Biochemist: What are the two sequences?

Structural biologist: The target is a bacterial methylated-DNA--protein-cysteine methyltransferase: MPTETTILISKQFQTPLCPMIAATTDRGICLLEMGSPERQDREHAELESAFDCLMTPGNHPLLDQLEAELMAYFTGDLQSFTVPLDTPATEWQRQVWNALSTIPYGQTVSYGQLAQQLDNPGGSRAVGLANGKNRVSIVIPCHRVIAADGTLHGYGGGLDRKRWLLDHEQLHSGAGLFTQ

The starting minibinder is: MREYIEKEIRIIEEILKDPDITERQRRFLELQRTALRMKLEDVPEDELGDAHATWIRVMEEEYERLGLLGKVEPAFREFWREYRKWRRRRRRR

The predicted pose of the binder on its target:
Amino acid sequence: MPTETTILISKQFQTPLCPMIAATTDRGICLLEMGSPERQDREHAELESAFDCLMTPGNHPLLDQLEAELMAYFTGDLQSFTVPLDTPATEWQRQVWNALSTIPYGQTVSYGQLAQQLDNPGGSRAVGLANGKNRVSIVIPCHRVIAADGTLHGYGGGLDRKRWLLDHEQLHSGAGLFTQ
Amino acid sequence: MREYIEKEIRIIEEILKDPDITERQRRFLELQRTALRMKLEDVPEDELGDAHATWIRVMEEEYERLGLLGKVEPAFREFWREYRKWRRRRRRR
Repeated sequence: MPTETTILISKQFQTPLCPMIAATTDRGICLLEMGSPERQDREHAELESAFDCLMTPGNHPLLDQLEAELMAYFTGDLQSFTVPLDTPATEWQRQVWNALSTIPYGQTVSYGQLAQQLDNPGGSRAVGLANGKNRVSIVIPCHRVIAADGTLHGYGGGLDRKRWLLDHEQLHSGAGLFTQ
Repeated sequence: MREYIEKEIRIIEEILKDPDITERQRRFLELQRTALRMKLEDVPEDELGDAHATWIRVMEEEYERLGLLGKVEPAFREFWREYRKWRRRRRRR
């Protein structure tokens, strides 16, 4: 349910991987994006429409928390985010994004496996579309979904960044490095 | 600022030739090389200094944990010297 809010605060910041833009309401993070300008513009418009509020640059304690958790993620010190989320979503998107959040750090699932988990066998394409619409990169771990044959298909930040995130997590989990 | 990132990639590539590094050190260095190459490709020239400063601040601890900091520290020190000059000029225009 969208919250009644008078604020939608954004901040652009650098990470070790790339620059990112984030946004928050008073209830939680609603955007973490590293993709193309076109993708960023689309997310901005969707969020402003969903919250009926203009997005303005600024500071917010939840953005401070997100930035700190991201730096710890990149050092390998954080494997599970605690920052609250406030993401506008269709019912299907919410089901998919919730299921993404159950994929453990350093592990992957296939689009088909996720579809089966959601009682939608054969729904791999629909899972992929919802996965690609993820608003909060990394925190909702859409990078952890790959094809059944192990190939990477899509990622809003580009396939090189998806591969990097997967390899980063495997290095710091330990288990994936020695089984591959 | 590009030239300092390119130097750091070359230092990583030389360390990767050492047969005595551990597999964990190898995988970490390969990740860093990939991230630096993506940064050179994706980040506008006028943002590279700040992007790289952020990368060093975050990753320096991991280099230290893996026993690799000594191998890269002279390059980091050179970067920081030039970064401070670059930042002062840019902030004062």

Biochemist: Where do they meet?

Structural biologist: The binder's second helix lies along the target helix bearing D160, R161, W164 and L171. Its third helix reaches the target's Q14 to P16 and M71 to D77. Structures and outcomes alike are computed, and no experiment confirms them.

Biochemist: Taking the starting binder as the parent, what does L31Y+T54L do?

Structural biologist: L31 nestles against the target's W164, D167, H168 and L171, and T54 against its Q14 and T15. Predicted affinity decreases sharply. The mutant cannot be placed reliably, so contacts offer no explanation.

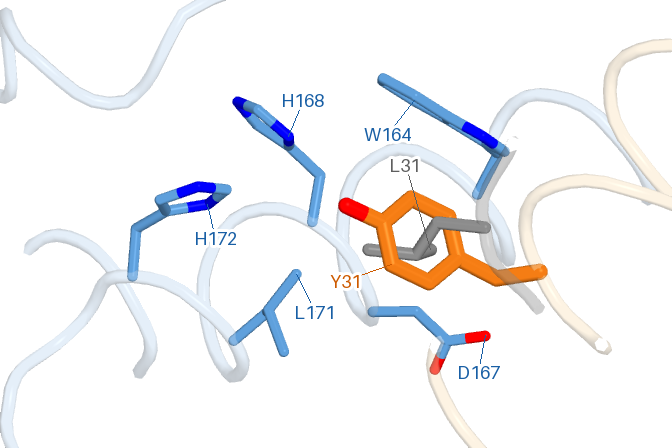
L31Y near target W164, D167, H168, L171 and H172, with the old side chain gray, the new orange and target residues blue. Only one of the repeated predictions is pictured each time, with dashes for its possible hydrogen bonds; the description keeps to bonds found in a majority of the models.

Biochemist: And R24I+W55L?

Structural biologist: R24 touches the target's L171 and hydrogen-bonds to its backbone; W55 rests on target P16. Predicted affinity decreases greatly, and the binding geometry is uncertain. Isoleucine's side chain cannot donate that bond, which may contribute.

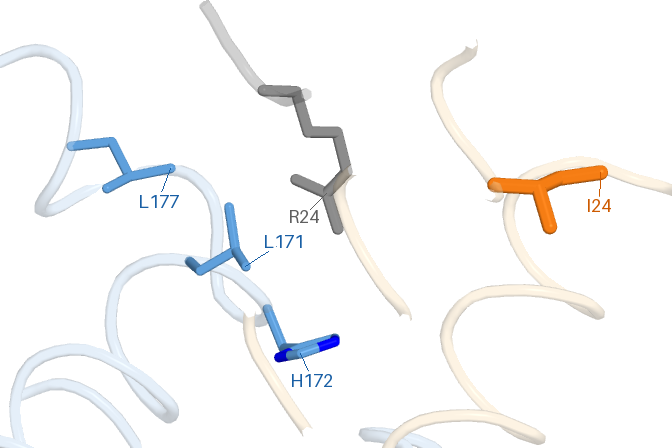
R24I overlaid on the parent's pose, near target L171, H172 and L177.

Biochemist: What about R27M+E62W?

Structural biologist: R27 grazes the target's Q170 and L171, while E62 hydrogen-bonds to its H172. There is a large decrease in predicted affinity. M27 reaches target L177, and W62 meets H172 and bonds to T75's backbone, but binder R24 loses L171. The new contacts may not repay the lost ones.

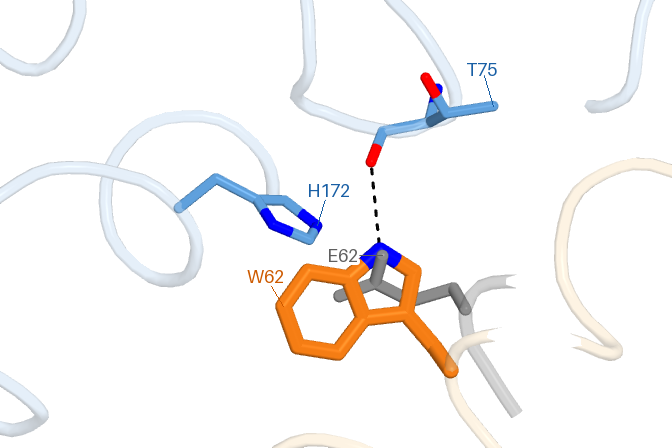
E62W beside target T75 and H172.

Biochemist: How does M38N+R65Y fare?

Structural biologist: M38 lies against the target's D160, R161 and W164, and R65 forms a salt bridge with its D77. Predicted affinity decreases steeply, with no dependable pose. Giving up a nonpolar side chain or a charge pair could each be costly.

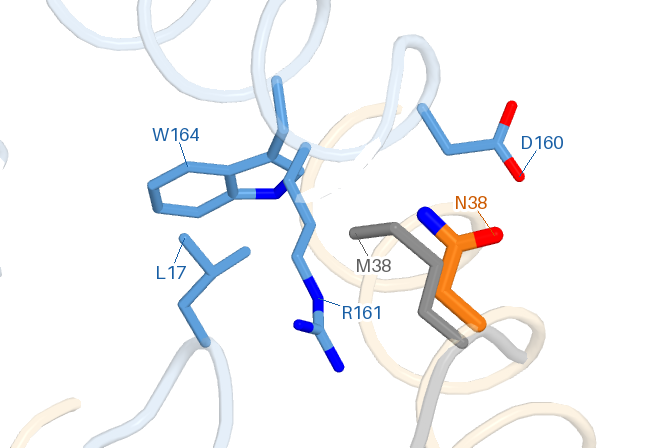
M38N near target L17, D160, R161 and W164.

Biochemist: And A35L+E41R?

Structural biologist: A35 touches only the target's W164, and E41 has no steady partner. Predicted affinity increases, making this mutant the parent. L35 spans target P16, L17 and W164, and R41 pairs with D160. Binder K39 gains target P16, though W55 slips from it. Fuller hydrophobic packing and the new salt bridge may both help.

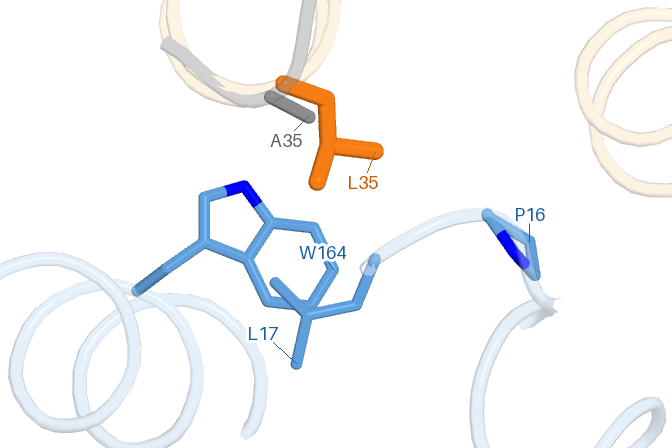
A35L among target P16, L17 and W164.

Biochemist: What happens with L31Y+K39L?

Structural biologist: L31 has its four original partners, and K39 touches the target's P16 and hydrogen-bonds to its backbone. Predicted affinity decreases substantially. Y31 loses target H168, and L39 merely brushes P16 and L17. Tyrosine may fit poorly, but the lost bond is also a suspect.

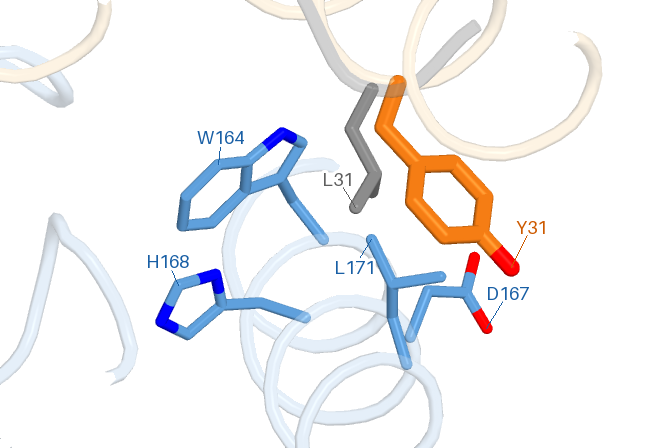
L31Y against target W164, D167, H168 and L171.

Biochemist: And K7E+W55Y?

Structural biologist: K7, in the first helix, makes no lasting target contact, and W55 now just skims target P16. A large decrease in predicted affinity follows, with no trustworthy placement. Such sparse contacts do not explain it.

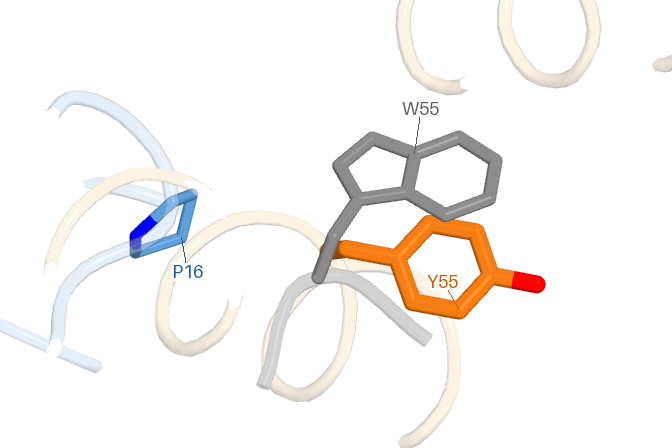
W55Y overlaid on the parent's pose, near target P16.

Biochemist: What does E23S+T34I do?

Structural biologist: E23 has no regular partner, and T34 leans on the target's W164. Predicted affinity is essentially unchanged, and the parent stays. S23 remains free and I34 keeps W164, though binder L31 loses target H168 and K39 its packing on P16. Either branched side chain seems acceptable at 34.

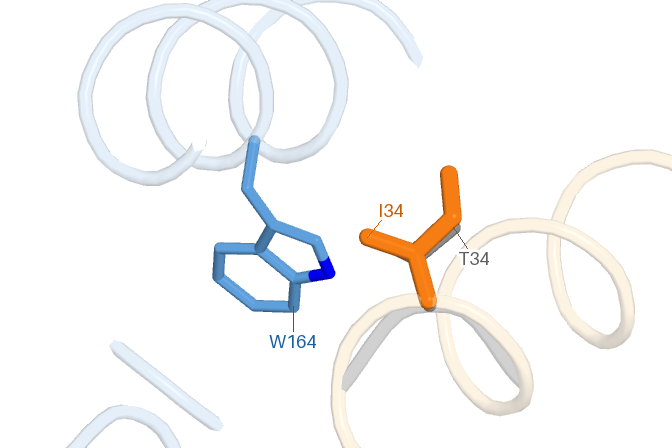
T34I beside target W164.

Biochemist: And R27Q+L31A?

Structural biologist: Both old residues touch the target's L171, and L31 also covers W164, D167 and H168. Predicted affinity decreases sharply. Q27 hardly reaches L171, while A31 retains only the backbone hydrogen bond to W164. Alanine is probably too small for this spot, although the two replacements cannot be separated.

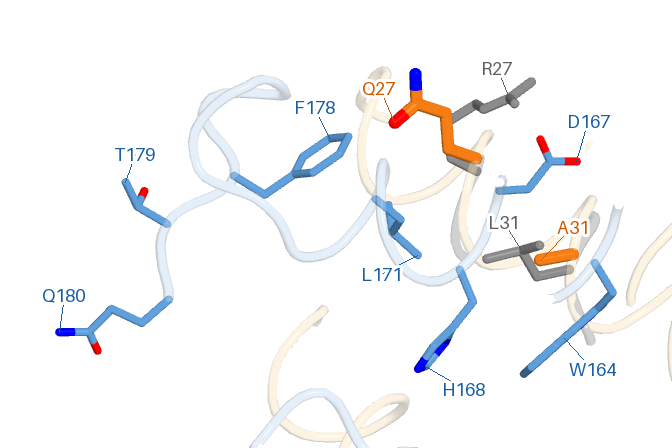
L31A+R27Q with target W164, D167, H168, L171, F178, T179 and Q180.

Biochemist: How about L35F+R65T?

Structural biologist: L35 sits among the target's P16, L17 and W164, and R65 pairs with its D77. Predicted affinity decreases greatly. F35 keeps the same partners, but T65 has none, and binder K39 and M59 leave target P16. The missing salt bridge or crowding by the ring could be responsible.

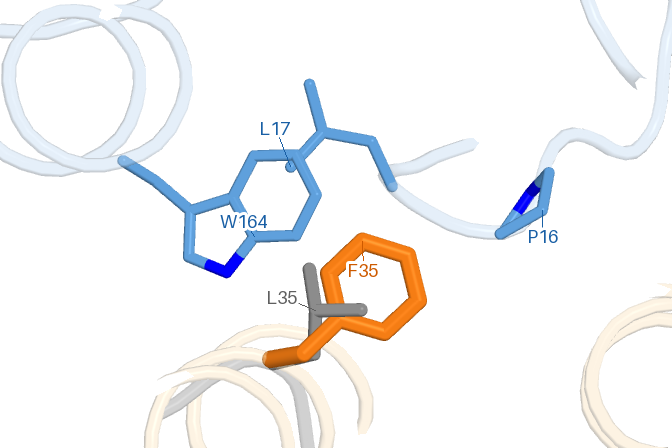
L35F among target P16, L17 and W164.

Biochemist: And E62L+R65E?

Structural biologist: In this parent E62 lightly touches the target's T75 and H172, while R65 bridges to D77. The decrease in predicted affinity is large. L62 settles against T75 and H172, but E65 finds no partner, and binder M59 loses target F74. An acid near D77 is probably unwelcome.

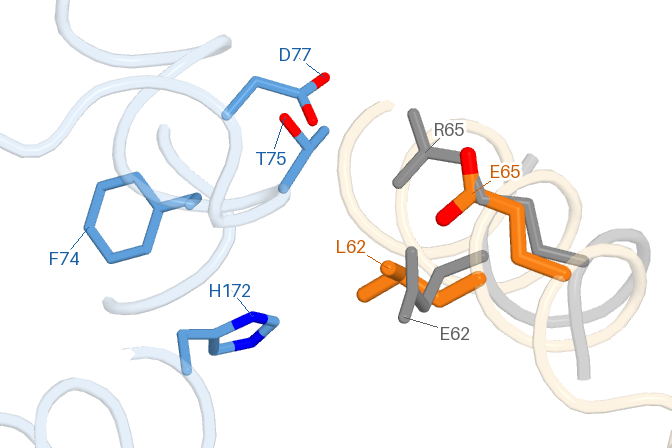
E62L+R65E near target F74, T75, D77 and H172.

Biochemist: What comes of L35H+K39E?

Structural biologist: Both old residues contact the target's P16, K39 with a hydrogen bond, and L35 also meets L17 and W164. Predicted affinity decreases steeply. H35 keeps L17 and W164 but trades packing on P16 for a bond to its backbone, and E39 disengages. A polar ring may suit this greasy patch poorly.

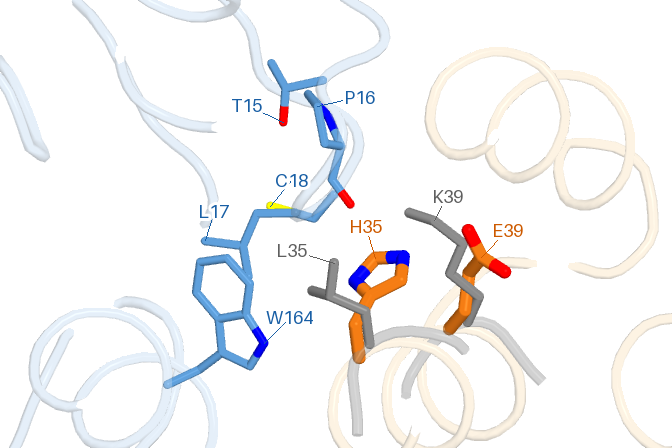
L35H+K39E near target T15, P16, L17, C18 and W164.

Biochemist: And F28I+R41N?

Structural biologist: F28 only grazes the target's L171, and R41 pairs with its D160. Predicted affinity decreases greatly, and the pose is unresolved. Neutral asparagine cannot make the salt bridge, which is one possible cause.

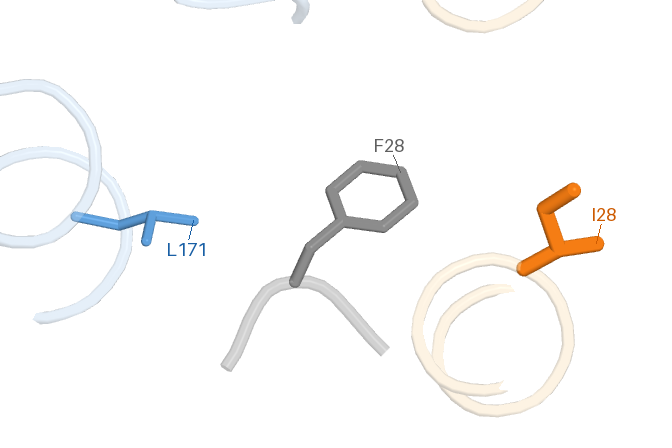
F28I overlaid on the parent's pose, near target L171.

Biochemist: What about M38W+D42Y?

Structural biologist: M38 now touches the target's D160 and W164, and D42 forms a salt bridge with its R161. Predicted affinity decreases. W38 adds target L17 and R161, but Y42 scarcely meets R161, and binder R41 and K39 release target D160 and P16. Losing two salt bridges may outweigh the extra packing.

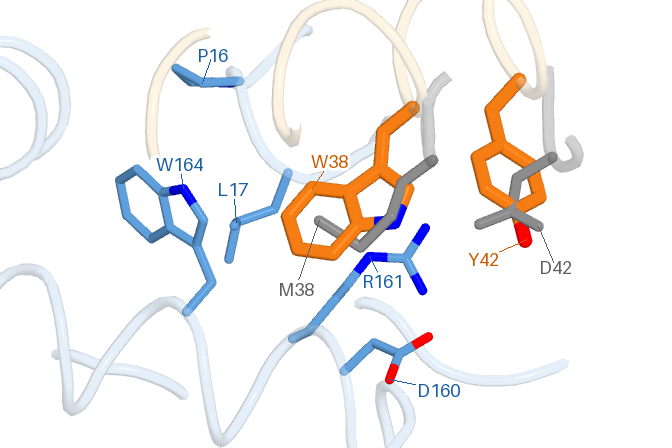
M38W+D42Y near target P16, L17, D160, R161 and W164.

Biochemist: And M38F+L66F?

Structural biologist: M38 again starts against the target's D160 and W164, while L66 has no steady contact. Predicted affinity increases, and this mutant becomes the parent. F38 adds target L17 and R161, and F66 reaches L171. Binder K39 leaves target P16, and R41 nears the like-charged R161, but the salt bridges survive. Added packing with those pairs intact probably explains the gain, though neither replacement is isolated.

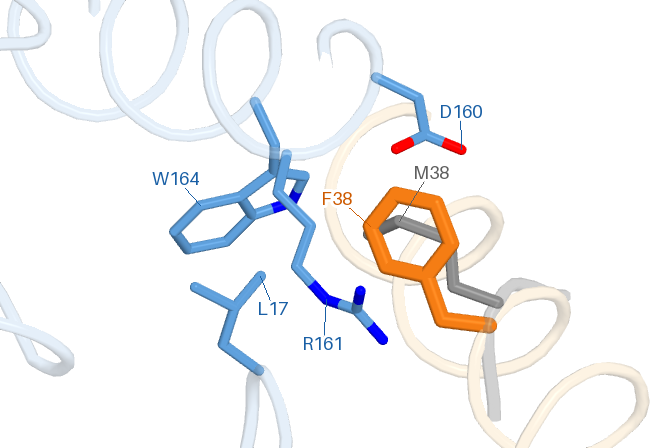
M38F among target L17, D160, R161 and W164.

Biochemist: Which design is best overall?

Structural biologist: That one, carrying A35L+M38F+E41R+L66F. Its predicted affinity is far above the start's, and its interface is modelled with confidence: MREYIEKEIRIIEEILKDPDITERQRRFLELQRTLLRFKLRDVPEDELGDAHATWIRVMEEEYERFGLLGKVEPAFREFWREYRKWRRRRRRR

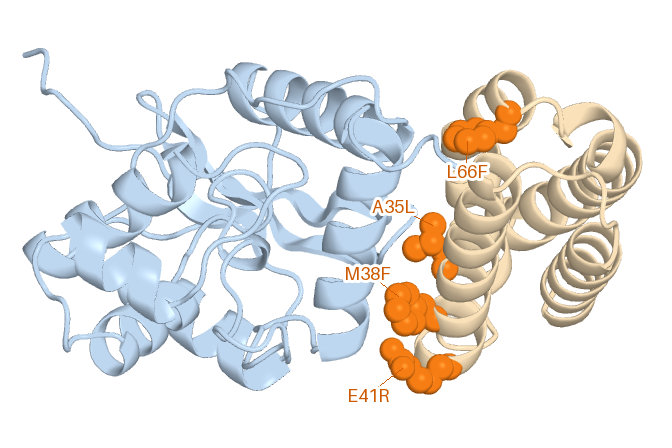
The final complex, with the target pale blue, the binder pale orange and side chains differing from the start as orange spheres.

Biochemist: So what does this target want?

Structural biologist: The predictions favor hydrophobic cover around the target's W164: leucine at binder positions 31 and 35, phenylalanine at 38, and threonine or isoleucine at 34. Binder R24, R27, F28 and F66 gather around target L171, while T54, V58 and M59 cover the surface from Q14 to P16, plus F74.

They also favor complementary charges, with binder R41, D42 and R65 facing the target's D160, R161 and D77, and a hydrogen bond from binder E62 to target H172. They argue against removing those partners, putting alanine or tyrosine at 31, or placing a ring at 35. Because the replacements come in pairs, each single-position preference remains an inference.